Mutating a nanobody against an Aphanomyces protein-disulfide reductase

The surface this nanobody covers combines strand residues near the start of the target chain with neighbouring helices and loops. The target is a protein-disulfide reductase from Aphanomyces, possibly just one domain of it. Every structure and binding change here is computed, not measured.

Target sequence: MWTELFGDQLLVHSTKQSSTVPTSTVLEGKVIVGLYFSAHWCTPCREFTPVLAAMYAKVVALHPEFEIVYISSDQSPGQFDATFDSMPFPALPYVNRDIKAELVASFNVPWVPFLVFVDAVGNVIERDGRRLFVSAKSVDTVWDSLSNPAMM

Starting nanobody: EVQLVESGGGLVQPGGSLRLSCAASGRTDGTIEMGWYRQAPGKGRELVAGIRVSDGRTGYADSVKGRFTISRDNAKNTLYLQMNSLRPEDTAVYYCAFVILDDTGELTRVTYYWGQGTLVTVSS

Numbering is sequential along each chain, not by an antibody scheme. All mutations are in the binder, whose CDR3 loop supplies most of the starting contacts. Each trial modifies the running best and is compared with it.

Trial 1. How would you rate Leu107→Lys in CDR3 for affinity: positive, negative or null? Prediction: positive, most likely. Leucine only grazes the target's Asp85, whereas lysine forms a salt bridge with it, and the binder's Arg109 gains one too. Positive charge appears to suit this exposed acid. Lys107 joins the running best.

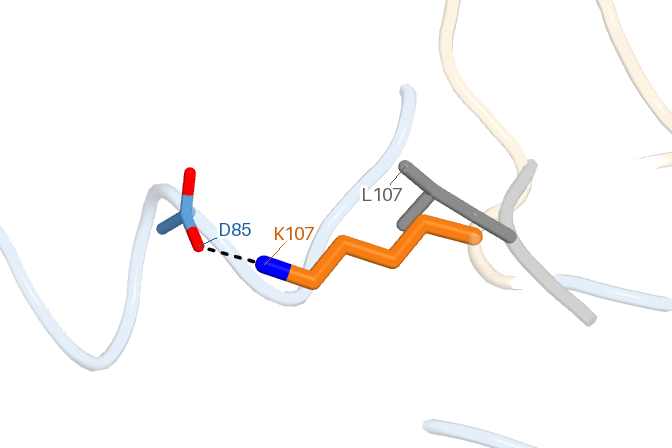
Leu107→Lys beside target Asp85, with the old side chain gray, the new one orange and target residues blue. Throughout, dashed lines are the polar contacts of just the one model drawn; the description keeps to bonds found in a majority of the models.

Trial 2. Is it true that Asp103→Glu, Tyr112→Pro and Tyr113→Phe in CDR3 would leave binding unaffected? Prediction: no, binding would drop sharply, with no reliable pose. Asp103 ordinarily brushes target Ala57 and Tyr113 rests on Thr15, while Tyr112 packs against Val12 and hydrogen-bonds backbone to backbone with His13. Proline lacks the amide hydrogen for such pairing, making it a suspect, though the trial cannot single it out.

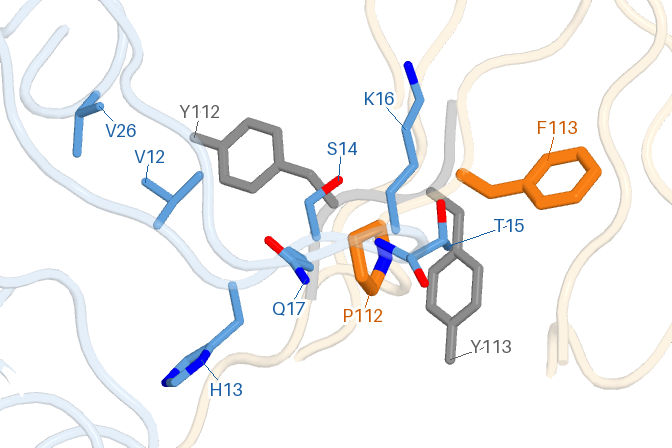
Tyr112→Pro and Tyr113→Phe overlaid on the earlier pose, near target Val12, His13 and Thr15.

Trial 3. Could you tell me whether Glu33→Trp, Arg52→Asn, Thr108→Met and Val110→Tyr, spanning all three CDRs, improve affinity? Prediction: no, affinity falls steeply, and the placement becomes uncertain. In the running best, Glu33 forms a salt bridge with target Lys30, Arg52 lies against Pro64 and Thr108 against Pro88. Val110 touches Tyr56 and pairs its backbone with Pro88. A tyrosine might crowd that spot, but any of the four could be responsible.

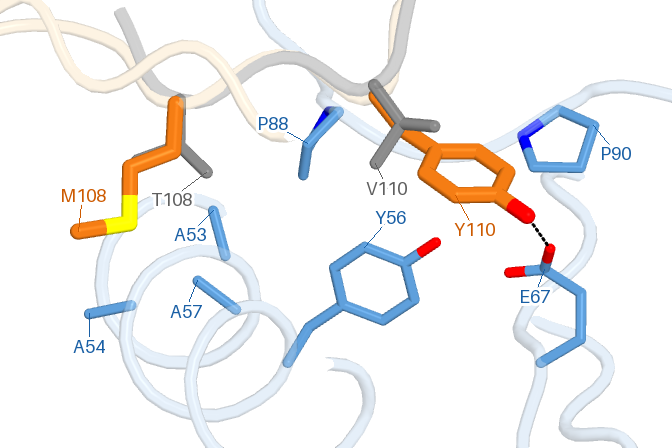
Val110→Tyr and Thr108→Met near target Ala53, Tyr56, Ala57 and Pro88.

Trial 4. Does Thr111→Gly in CDR3 make this a weaker binder? Prediction: yes, far weaker, with no dependable pose. Threonine sits against target Ser14, between two binder residues that make backbone hydrogen bonds to the target. Glycine removes the side chain and adds flexibility, so the branched threonine probably helps keep this stretch extended.

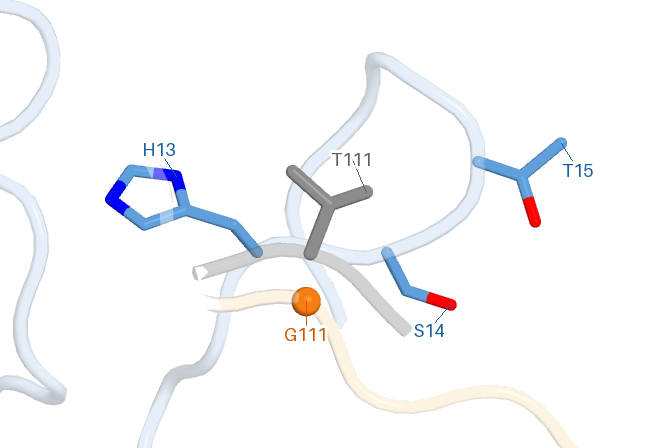
Thr111→Gly beside target His13, Ser14 and Thr15.

Trial 5. Are Lys107→Tyr, Arg109→Gln and Thr111→Ala in CDR3 positive, negative or null for affinity? Prediction: strongly negative, most likely, with no settled pose. The mutations remove both positive charges that pair with target Asp85 and trim the side chain lying on Ser14. Either loss could matter.

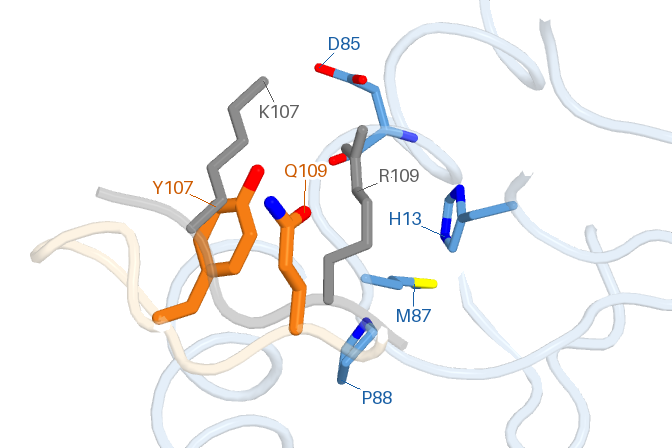
Arg109→Gln and Lys107→Tyr overlaid on the earlier pose, near target His13, Asp85 and Pro88.

Trial 6. Would Glu33→Asp in CDR1, Ser54→Gly in CDR2 and Arg109→Leu in CDR3 leave binding unaffected? Prediction: no, it would drop heavily, and the model cannot place the binder with confidence. Aspartate shortens the acid that reaches target Lys30, and glycine gives up a faint touch on Pro64. Leucine cannot reproduce arginine's salt bridge to Asp85, a plausible cause that is not isolated here.

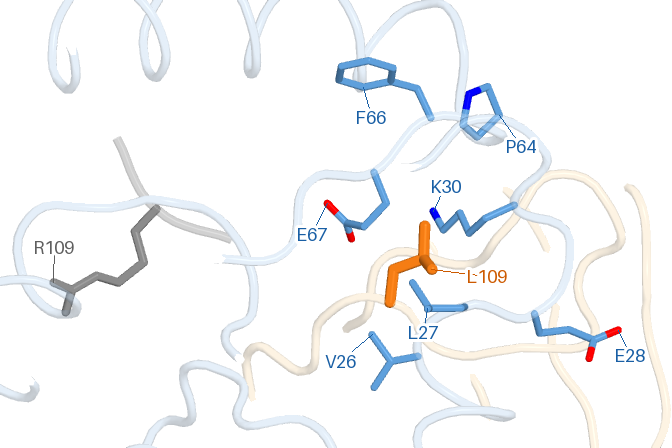
Arg109→Leu overlaid on the earlier pose, with target residues including Glu28, Lys30 and Pro64.

Trial 7. Do Ile32→Phe, Arg52→Asn, Leu101→Ser and Tyr112→Phe, spread over the three CDRs, improve affinity? Prediction: no, affinity drops greatly, and no trustworthy pose emerges. The original residues meet target Val60 (lightly), Pro64, Ala57 and Val12, respectively. All four partners are nonpolar, so the shorter, polar asparagine and serine may cover theirs poorly, although the blame cannot be divided.

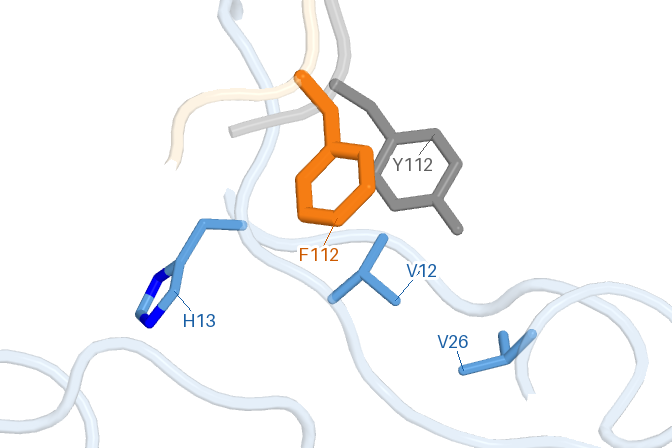
Tyr112→Phe overlaid on the earlier pose, near target Val12, His13 and Val26.

Trial 8. Does Arg109→Pro in CDR3 weaken the binder? Prediction: yes, severely, leaving its position unresolved. Arginine packs against target His13 and holds Asp85 through both a salt bridge and a hydrogen bond to its backbone. Proline offers neither the reach nor the charge, and may also distort the loop.

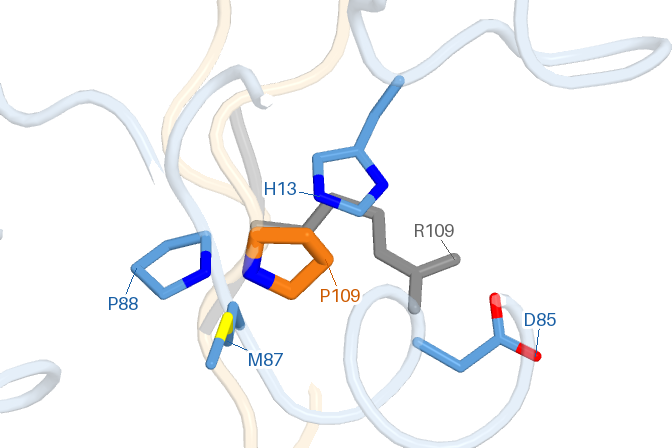
Arg109→Pro near target His13, Asp85, Met87 and Pro88.

Trial 9. How would you rate Asp29→Phe in CDR1 with Lys107→Leu and Thr108→Ile in CDR3? Prediction: very negative for affinity, most likely, with no convincing pose. Asp29 has no stable target contact, and Thr108 leans on target Pro88. Restoring Leu107 forfeits lysine's salt bridge to Asp85, but the starting design docks with that leucine, so this alone hardly explains the result.

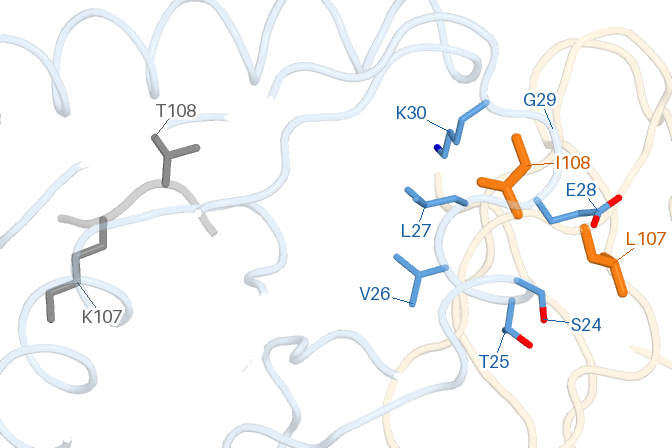
Thr108→Ile and Lys107→Leu overlaid on the earlier pose, with target residues Ser24 through Lys30.

Trial 10. Is it true that Arg109→Ile in CDR3 would leave binding unaffected? Prediction: no, binding would fall a long way, again without a reliable pose. Isoleucine keeps an ordinary backbone, unlike proline, yet also fares badly. This suggests that the long, charged side chain reaching past target His13 to Asp85 is what counts.

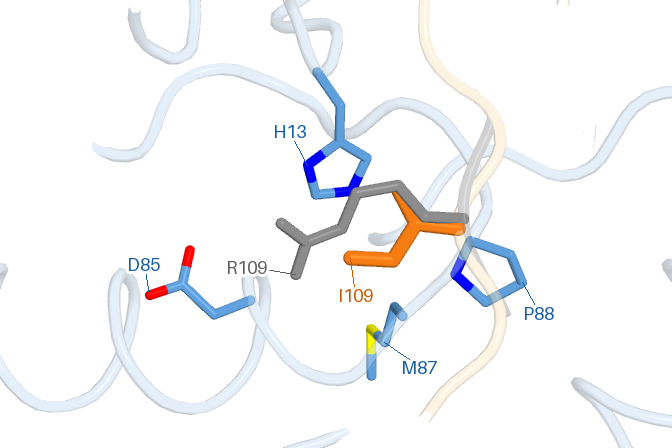
Arg109→Ile near target His13, Asp85, Met87 and Pro88.

Trial 11. Can you say whether Thr108→Tyr, Arg109→Asn and Val110→His in CDR3 improve affinity? Prediction: no, affinity drops sharply, and the docking is uncertain. Rings replace the compact residues lying against target Pro88 and Tyr56, and the charge facing Asp85 disappears from position 109. Crowding and charge loss are both plausible. The running best still carries only Lys107.

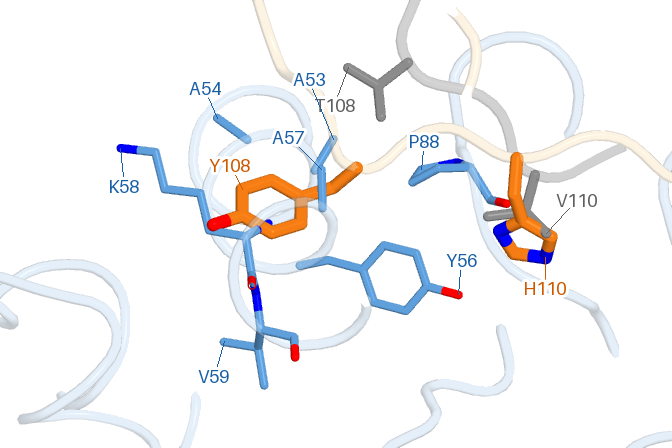
Thr108→Tyr and Val110→His overlaid on the earlier pose, near target Ala54, Tyr56, Ala57 and Pro88.

Trial 12. Does Ser54→Ile in CDR2 make this a weaker binder? Prediction: no, a stronger one. Serine scarcely reaches target Pro64, while isoleucine packs against both Pro64 and Leu62. The larger hydrocarbon side chain presumably buries more of this nonpolar helix end. Ile54 is carried forward.

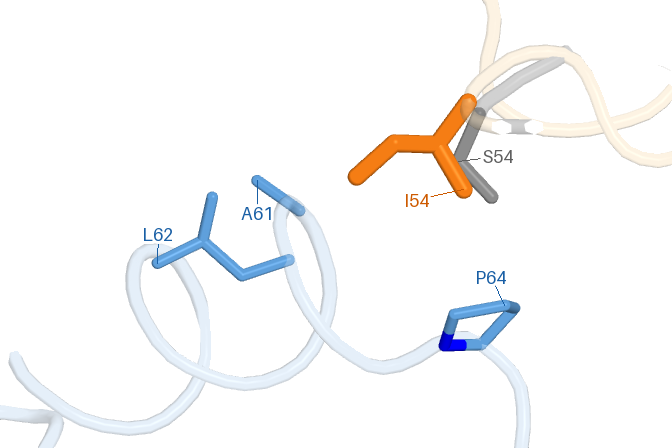
Ser54→Ile beside target Ala61, Leu62 and Pro64.

Trial 13. Are Ile32→Leu in CDR1 with Thr108→Ile and Arg109→Lys in CDR3 positive, negative or null for affinity? Prediction: positive, most likely. Leu32 turns a glancing contact with target Val60 into real packing, and Ile108 adds Ala53 and Ala54 to its Pro88 contact. Lys109 preserves arginine's interactions with His13 and Asp85 and also packs against Asp85. The binder's Tyr112 gains a backbone hydrogen bond with target Thr15. Fuller nonpolar contact with the charge retained may explain the gain, and all three mutations enter the running best.

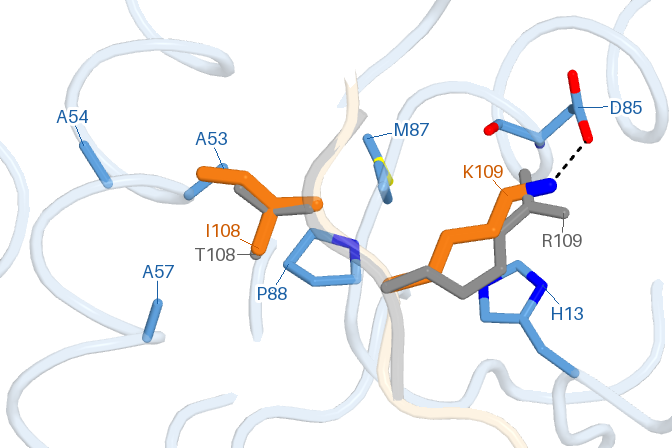
Arg109→Lys and Thr108→Ile near target His13, Ala53, Ala54, Asp85 and Pro88.

Trial 14. Would Ile108→Phe, Lys109→Arg and Thr111→Asn in CDR3 leave binding unaffected? Prediction: no, binding would drop. Phe108 trades target Ala53 for Ala57, and Arg109 keeps the Asp85 salt bridge. Where threonine packs on Ser14 and Thr15, asparagine only skims His13 and Ser14. Hydrogen bonds from binder Leu47, Tyr112 and Trp114 to target Thr25, Thr15 and Ser14 also vanish. The loosening echoes trial 4, though position 111 is not tested alone here.

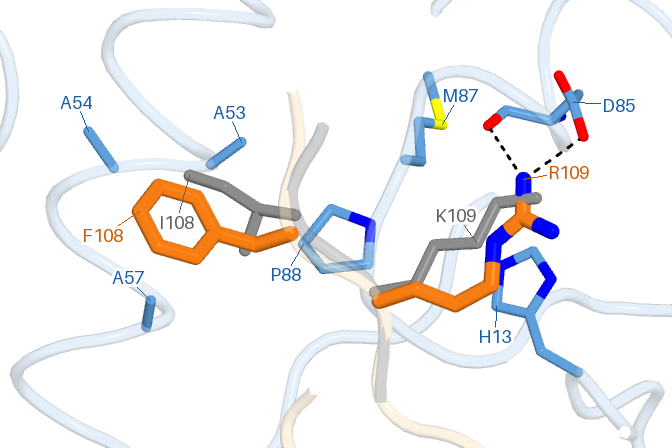
Ile108→Phe and Lys109→Arg near target Ala54, Ala57, Asp85 and Pro88.

Trial 15. Could you tell me whether Asp103→Glu in CDR3 improves affinity? Prediction: no, affinity is about steady. The longer glutamate packs on target Ala57, which aspartate only brushes, but binder Ile108 loses its contact with target Ala54. The two effects may cancel, and the running best keeps Asp103.

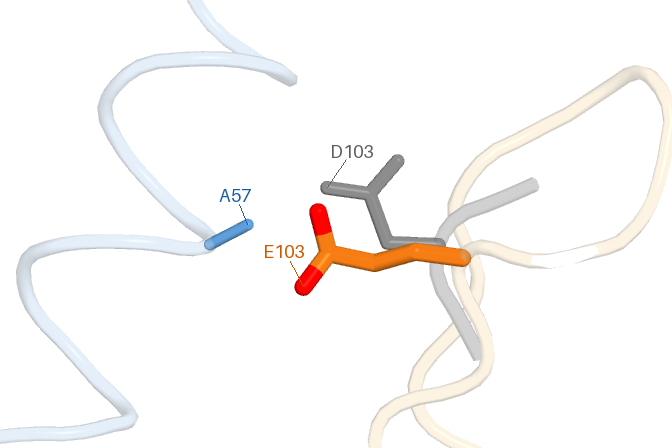
Asp103→Glu beside target Ala57.

Trial 16. Does Tyr112→Gln in CDR3 weaken the binder? Prediction: yes, it is weaker. Glutamine retains the backbone bonds to target His13 and Thr15 and the Val12 contact, and adds Ser14, but probably covers Val12 less well than tyrosine does. In the binder's framework, Leu47 loses its hydrogen bond to target Thr25, and Arg45 moves against the like-charged target Lys16. Tyr112 stays.

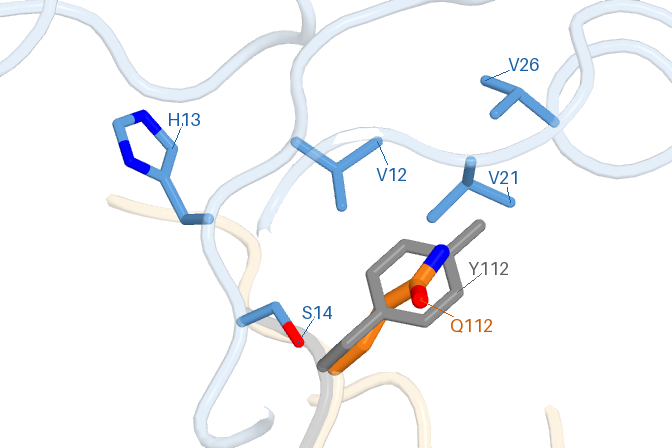
Tyr112→Gln near target Val12, His13, Ser14, Val21 and Val26.

Trial 17. How would you rate Glu33→Leu in CDR1 with Val99→Leu, Asp103→Glu and Gly105→Pro in CDR3? Prediction: positive for affinity, most likely. Glu103 packs on target Ala57, a change that was neutral alone, while Leu33, Leu99 and Pro105 make no lasting target contact. The salt bridge to target Lys30 is lost, as is binder Lys109's packing on Asp85. The contacts do not explain the gain, though proline might stiffen the loop. All four mutations are kept.

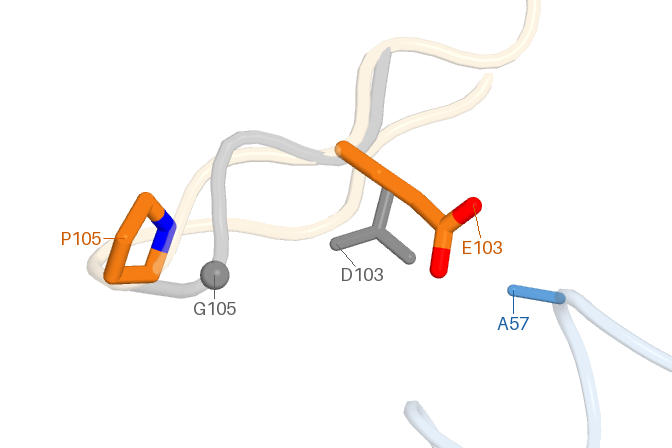
Asp103→Glu and Gly105→Pro near target Ala57.

The best design overall comes from trial 17 and combines Ile32→Leu, Glu33→Leu, Ser54→Ile, Val99→Leu, Asp103→Glu, Gly105→Pro, Leu107→Lys, Thr108→Ile and Arg109→Lys. It is predicted to bind far better than the start, with a confidently modelled interface.

Final nanobody: EVQLVESGGGLVQPGGSLRLSCAASGRTDGTLLMGWYRQAPGKGRELVAGIRVIDGRTGYADSVKGRFTISRDNAKNTLYLQMNSLRPEDTAVYYCAFLILDETPEKIKVTYYWGQGTLVTVSS

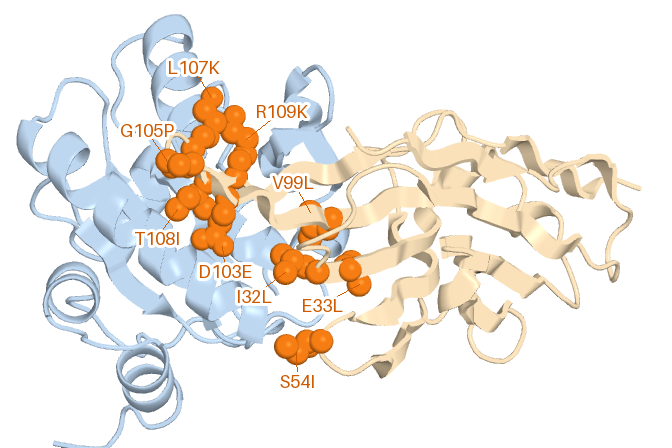
The final complex, with the target pale blue, the binder pale orange and side chains that differ from the start as orange spheres.

Against this target, the predictions favor an interface carried by binder positions 107 to 112. Target Asp85 calls for long, positive side chains: lysine at 107, and lysine or arginine at 109. Val110 and Tyr112 pair their backbones with target Pro88, His13 and Thr15, and threonine is preferred between them. Aliphatic side chains suit the nonpolar patch, with isoleucine at 54 against target Pro64 and, as part of a combined change, Leu32 against Val60 and Ile108 against Ala53, Ala54 and Pro88.

The predictions argue against an uncharged residue at 109, glycine at 111 and glutamine at 112. Rings at 108 or 110 and proline at 112 also look risky, though they appear only alongside other mutations.